# Substitutions at the interface between a minibinder and a Ferrovibrio thioesterase family protein

The target was a thioesterase family protein from Ferrovibrio. Its site for the binder combined a strand and an adjoining arginine-bearing loop with a largely nonpolar helical patch.

Target sequence: MQKQDDIFLYRYRVRWADLDPQNIVFNPNYYAFFDSALNDYMLAIGYSLREGLAGDGADMLAVHSEADFHASARLDDTLEIGVRLGRVGRSSFQLVFPLWRGPELLVAGRITYVAVGLESRRPIPVPPRFLVAIRNHAGAAAGSLMEA

Starting minibinder sequence: MKVTVEGKKLPDGSLDLFLTFENGYYIYFYVDKNGKIFVFVYNKDDFLIELASTPEEVEKYAEYFKLAYEIWLKQQ

The predicted pose of the binder on its target:
Amino acid sequence: MQKQDDIFLYRYRVRWADLDPQNIVFNPNYYAFFDSALNDYMLAIGYSLREGLAGDGADMLAVHSEADFHASARLDDTLEIGVRLGRVGRSSFQLVFPLWRGPELLVAGRITYVAVGLESRRPIPVPPRFLVAIRNHAGAAAGSLMEA
Amino acid sequence: MKVTVEGKKLPDGSLDLFLTFENGYYIYFYVDKNGKIFVFVYNKDDFLIELASTPEEVEKYAEYFKLAYEIWLKQQ
Repeated sequence: MQKQDDIFLYRYRVRWADLDPQNIVFNPNYYAFFDSALNDYMLAIGYSLREGLAGDGADMLAVHSEADFHASARLDDTLEIGVRLGRVGRSSFQLVFPLWRGPELLVAGRITYVAVGLESRRPIPVPPRFLVAIRNHAGAAAGSLMEA
Repeated sequence: MKVTVEGKKLPDGSLDLFLTFENGYYIYFYVDKNGKIFVFVYNKDDFLIELASTPEEVEKYAEYFKLAYEIWLKQQ
């Protein structure tokens, strides 16, 4: 996993309220950081939660999450969090959240979502416009990443 | 060749159209309300293996779309 593959990066400076008694980021807070990165990512690709997802009559529900913790983040660290598309099924998709401090990978999160109808709350196909927006954003930004 | 087709017209006028082959692979055709076609190819394990969204990309699937759409219309 290489940082240069992260076209989008959400930047966050670790604050005192993020820490545990050992003066490192309280582990569950990383998932809050991933959620913030996802929200900003969706805006950046032009498929927001409101006008994109809800506009398509869809919602997305986290159904599984996991993370690899390689090193701890500390007060005043500047974190940079990427968003990558992993496996895509008919109604499910995985997003990968590499979390960097400078060139160092601190955490790699992986969250599986299911696309559901906003009103029905039943699984629907992953919104086509969402998948296209992700691909177009990757293509628009990546010279070497777009080469076969 | 035996195929199964299912389709659903959505409230906004768009169409979900699925063409399933005997080997378990399937193609999901999404037709938006303006008639633009998107193509999503899935393997038998339900993993997306190809996405087509430009006219040039979609043209490769034109005969499959025609087949699926004609079968779906006969089911109506």

The strand and loop supplied target residues R87, V88, G89 and R90. The helical patch comprised P128, R129, L131, V132, R135 and M146, with P125 in a preceding loop. The binder had 76 residues, so every higher number below denotes the target; all others, and all substitutions, belong to the binder.

All structures and binding outcomes were computed, and none was tested experimentally. Each design was made from the best so far, the incumbent, and compared with it.

## The binder's sheet and adjoining loop

The first design changed F to W at position 18 and L to F at position 51. F18 had rested against R90, while L51 had touched L131 and V132 and made a backbone hydrogen bond to R135. Predicted affinity was much lower. W18 met P125 instead of R90, and F51 kept the hydrogen bond but packed against V132 and R135, leaving L131. Either larger side chain may have fitted poorly.

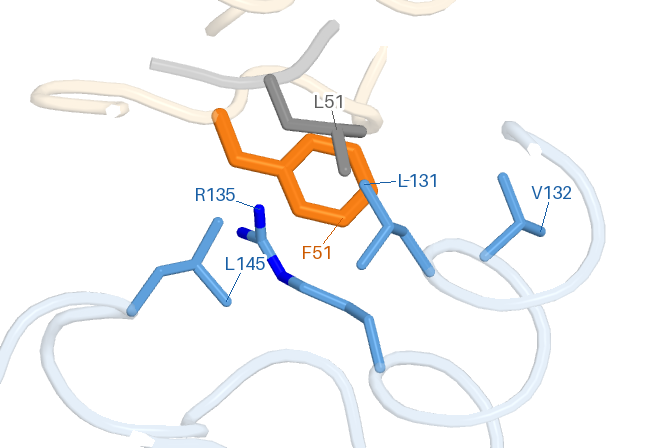
L to F at position 51 near target L131, V132 and R135, with the old side chain gray, the new one orange and target residues blue. Here and below, any dashes link polar atoms that lie close in one sampled model; only those that persist from model to model count as bonds in the text.

Y to F at position 30 came with F to V at position 47, replacing residues that lay against P128 and R87, respectively. This design scored above the start and became the incumbent. Both contacts persisted, leaving the gain unexplained and attributable to neither substitution alone.

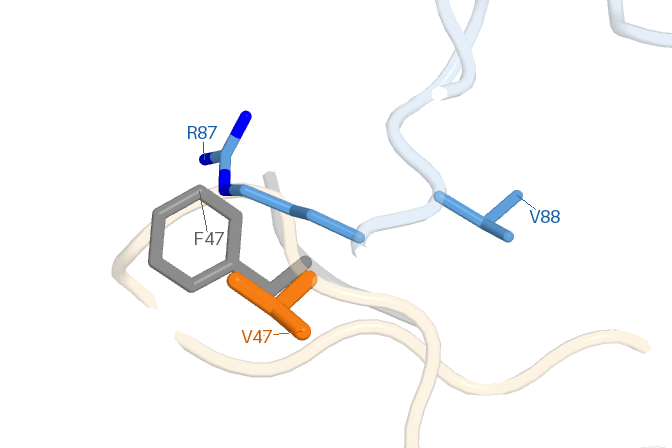
F to V at position 47, beside target R87 and V88.

Next came Y to F at position 28, which contacted P125 and P128, and E to F at position 50, which grazed M146. The pair was predicted to impair binding. F28 retained both prolines, but F50 found no stable partner. Losing the hydroxyl or leaving a nonpolar ring exposed could have been responsible.

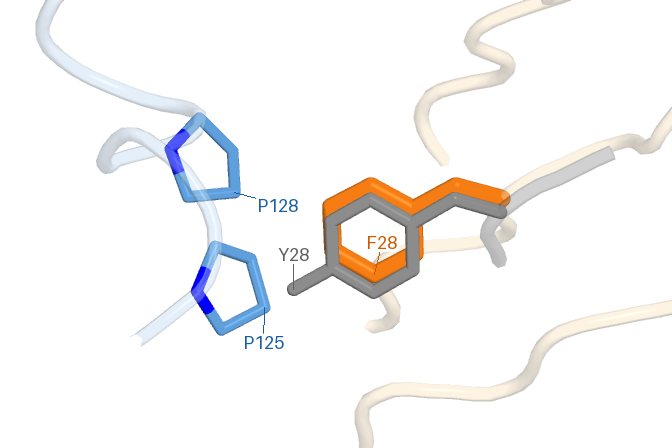
Y to F at position 28, with target P125 and P128.

## Around target R90 and R135

D to N at position 16 was paired with F to E at position 18. D16 had brushed P125, and F18 had lain against R90. A large predicted loss followed. Although E18 formed a salt bridge with R90, N16 had no steady contact and Y28 lost P125. Charge pairing may have been a poor substitute for a ring lying along the arginine.

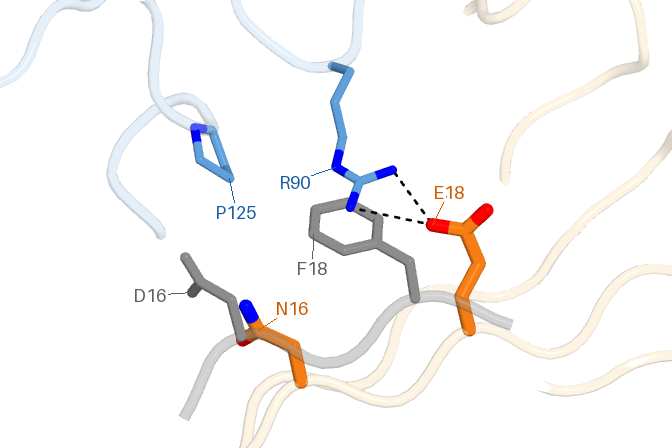
F to E at position 18 and D to N at position 16, with target R90 and P125.

Another design changed E to F at position 6, a salt-bridge partner of R90, and L to V at position 51, which in the incumbent touched L131, V132 and R135. It was expected to be a weaker binder. F6 made no lasting contact, and V51 kept only its packing and backbone hydrogen bond with R135. The missing charge and valine's shorter reach were both plausible causes.

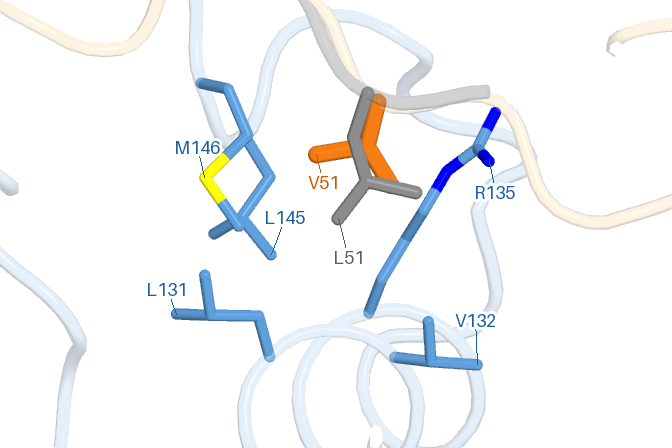
L to V at position 51, among target L131, V132, R135 and M146.

E to R at position 6 and D to E at position 16 altered the salt-bridge partner of R90 and a marginal neighbor of P125. The design scored far below the incumbent. E16 still only skimmed P125, while R6 had no stable contact, suggesting a cost for replacing an acid with a positive charge near R90.

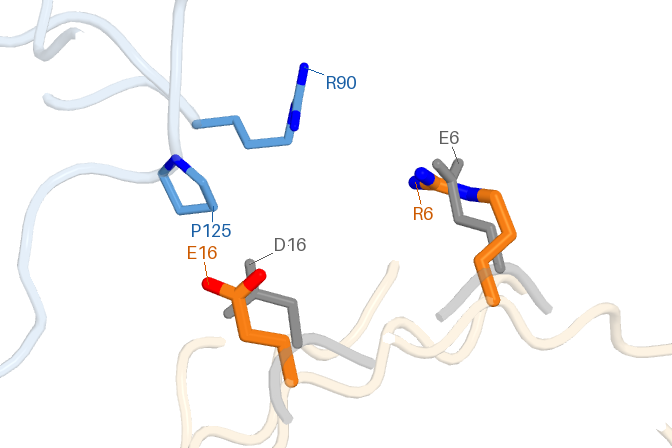
E to R at position 6 and D to E at position 16, with target R90 and P125.

E to Y at position 6 was combined with D to Y at position 46. E6 had paired with R90, and D46 had hydrogen-bonded to the R90 backbone and made a backbone hydrogen bond to R87. Predicted affinity was far lower. The binder could not be placed reliably, so any role for the lost acids remained an inference.

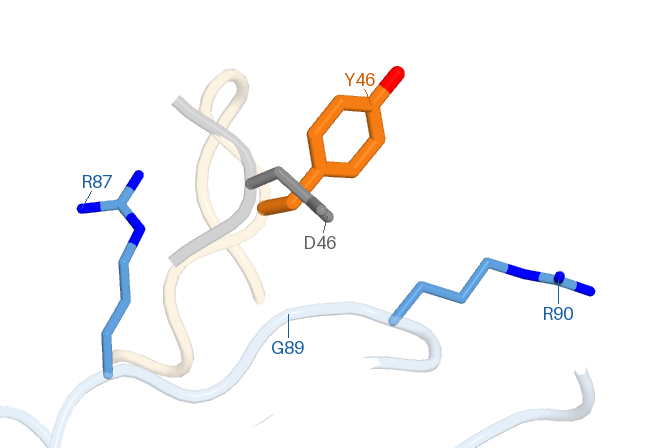
D to Y at position 46, with target R87, G89 and R90.

The following design carried E to H at position 6, the partner of R90, and S to Q at position 53, which touched V132 and hydrogen-bonded to R135. It was predicted to impair binding severely. H6 held no steady contact, and Q53 bonded to target N136 instead. Losing polar links to both arginines probably outweighed the new bond.

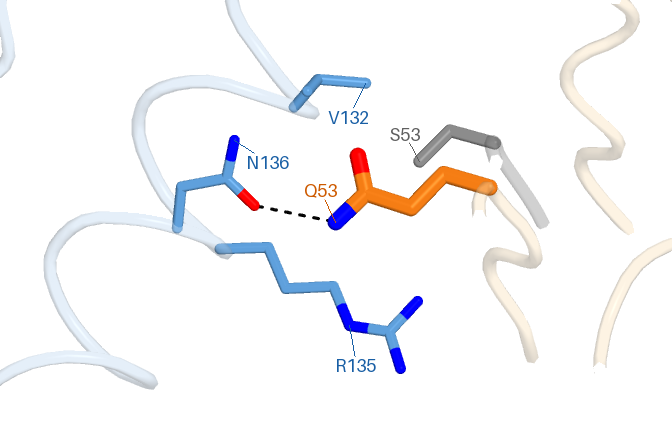
S to Q at position 53, near target V132, R135 and N136.

F to E at position 18 and E to P at position 57 replaced a ring against R90 and a helix residue salt-bridged to R135. The predicted loss was large, and no dependable binding arrangement emerged. Besides the removal of those interactions, proline, which lacks a backbone NH, may have disturbed the binder's helix.

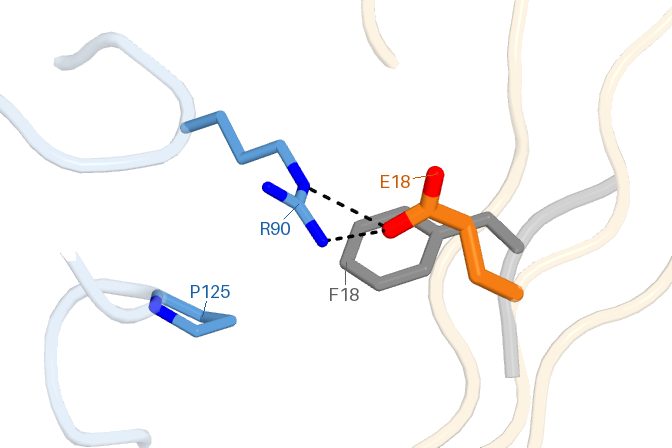
F to E at position 18, with target R90 and P125.

## The helical patch and its surroundings

F to L at position 30 accompanied E to T at position 50. F30 had covered P128, whereas E50 had scarcely reached M146. This was expected to be a much weaker binder, and its position on the target was uncertain. Aromatic faces often pack well against proline, so the missing ring offered one explanation.

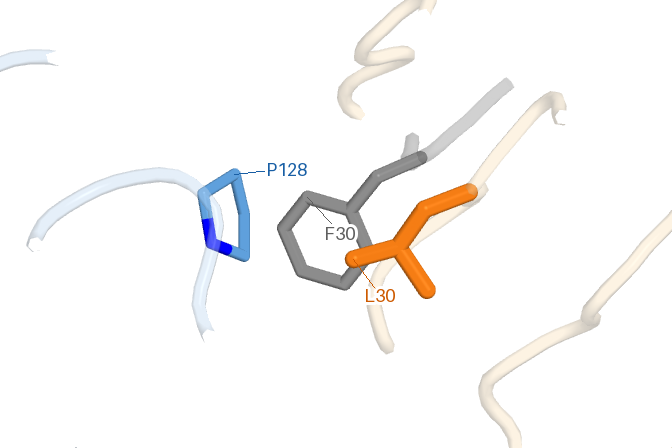
F to L at position 30, beside target P128.

Y to Q at position 26 and E to A at position 57 replaced another ring against R90 and the acid paired with R135. The result scored far below the incumbent. Q26 only grazed R90, and A57 only grazed target A148. New packing of L48 and L51 against target L145 apparently could not offset the diminished arginine contacts.

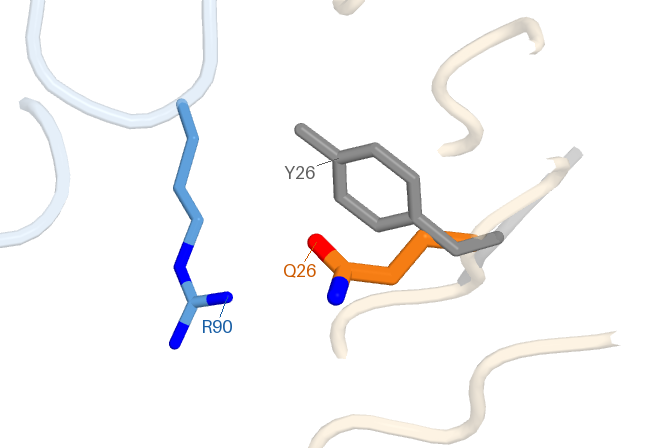
Y to Q at position 26, beside target R90.

F to L at position 38 was made with L to I at position 51. F38 had contacted P128 and V132, and L51 had contacted L131, V132 and R135. Predicted affinity was higher, and the design became the incumbent, retaining F30 and V47. L38 touched just V132, while I51 packed against L131, R135 and M146 and kept its backbone hydrogen bond. The pair may have matched the patch's shape better, though their contributions were not separated.

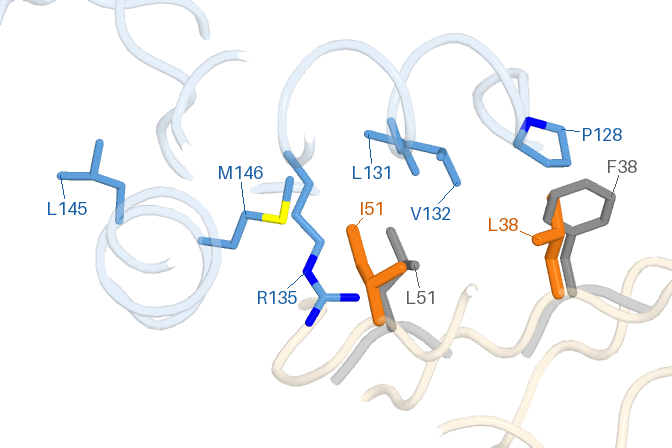
L to I at position 51 and F to L at position 38, with target P128, L131, V132, R135 and M146.

## The binder's loop and flanking strands

L to I at position 38, against V132, came with D to S at position 46, which packed against G89 and hydrogen-bonded to R87 and R90. This brought a predicted loss. I38 retained V132, but S46 only brushed V88, G89 and R90. D45 also lost its backbone hydrogen bond to R87, and S53 left V132. A loosened binder loop was a likely contributor.

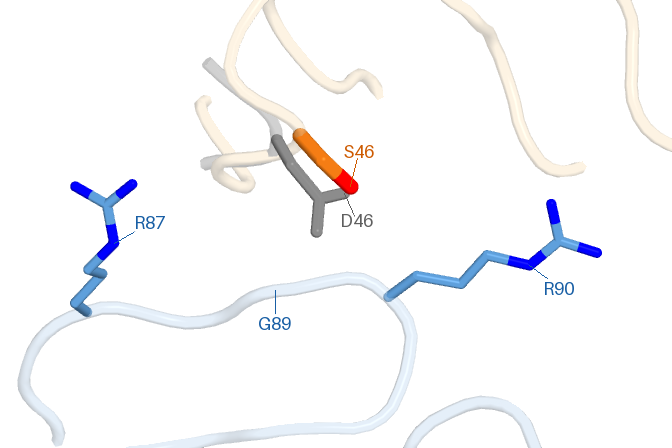
D to S at position 46, with target R87, G89 and R90.

F to Y at position 30, over P128, was joined by K to P at position 44, which had no regular target contact. Predicted affinity was essentially unchanged, and the incumbent stayed. Y30 kept P128 and added a hydrogen bond to R129, while P44 remained unengaged. Either ring seemed acceptable at position 30, although opposing effects could have cancelled.

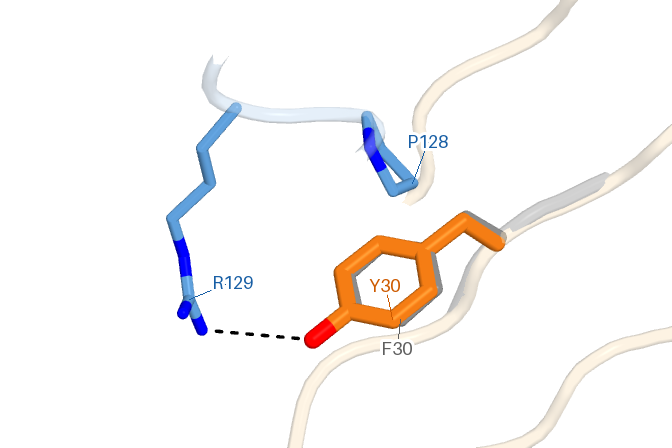
F to Y at position 30, with target P128 and R129.

F to A at position 30 and F to Y at position 40 altered two rings on P128, the latter also touching L131. The design was expected to be a far weaker binder and yielded no trustworthy placement. Alanine may have uncovered P128, or the new hydroxyl may have been ill-suited to nonpolar surroundings.

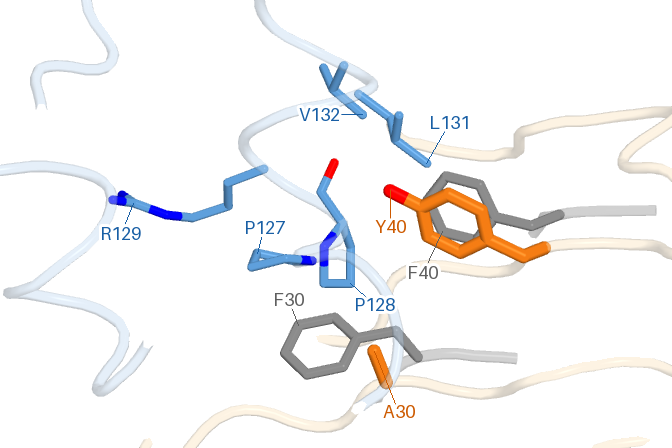
F to Y at position 40 and F to A at position 30, near target P128, L131 and V132.

D to F at position 16 and D to Q at position 46 replaced a faint contact with P125 and the loop's links to R87, G89 and R90. They were predicted to impair binding greatly. F16 found no steady partner, Q46 merely skimmed V88 and G89, Y28 lost P128, and Y42 lost R90. As with serine and tyrosine at position 46, the particular length and charge of aspartate may have been missed.

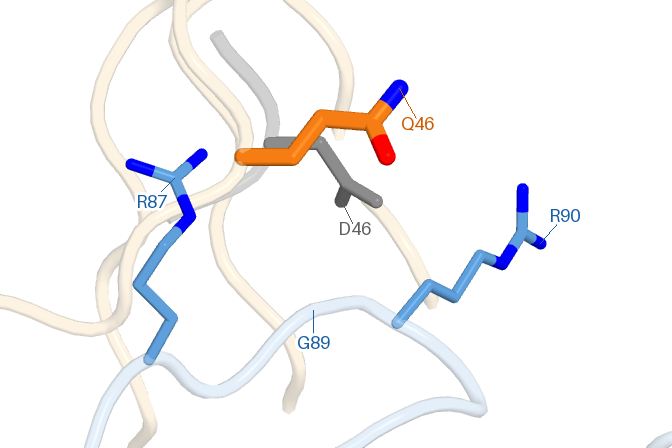
D to Q at position 46, with target R87, G89 and R90.

I to Y at position 51 was paired with A to D at position 52. I51 had contacted L131, R135 and M146, while A52 had lightly touched R135. Predicted affinity was much lower. Y51 kept L131, R135 and the backbone hydrogen bond but lost M146, and D52 formed no salt bridge. Like phenylalanine earlier, tyrosine may have been too bulky here, though the added acid could also have contributed.

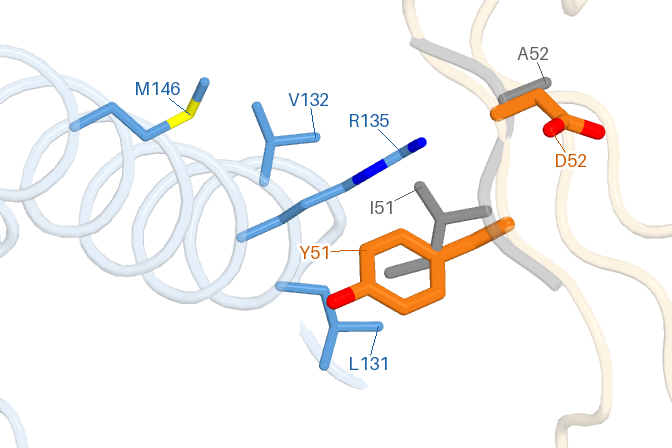
I to Y at position 51 and A to D at position 52, with target L131, V132, R135 and M146.

## The whole interface

The best design carried Y to F at position 30, F to L at position 38, F to V at position 47 and L to I at position 51. It scored far above the start, with a confidently predicted interface.

Final sequence: MKVTVEGKKLPDGSLDLFLTFENGYYIYFFVDKNGKILVFVYNKDDVLIEIASTPEEVEKYAEYFKLAYEIWLKQQ

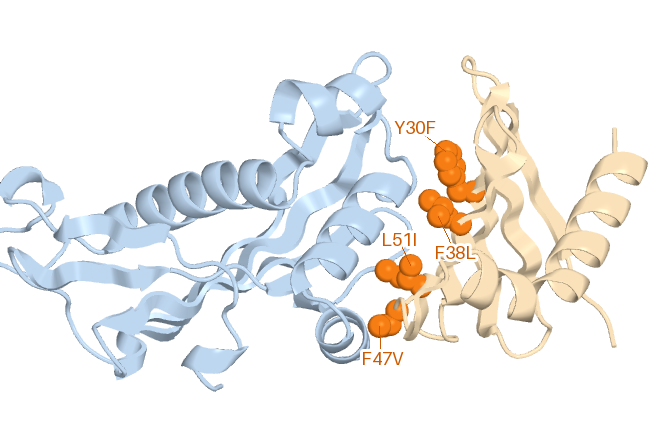
The final complex, with the target pale blue, the binder pale orange and side chains differing from the start as orange spheres.

Because substitutions came in pairs, preferences at single positions remained inferences. Around target R90, the predictions favored an acid at binder position 6 and the aromatic rings of F18, Y26 and Y42. In the binder's loop they favored aspartate at position 46, alongside V47 against R87 and backbone hydrogen bonds from D45 to R87 and L48 to V88.

On the helical patch, they favored rings at positions 28, 30 and 40 around P128, medium-sized aliphatic side chains in L38 and I51, and S53 and E57 as polar partners for R135. They disfavored designs that removed the acids at positions 6, 46 or 57, stripped the rings from positions 18, 26 or 30, or placed an aromatic residue or the shorter valine at position 51.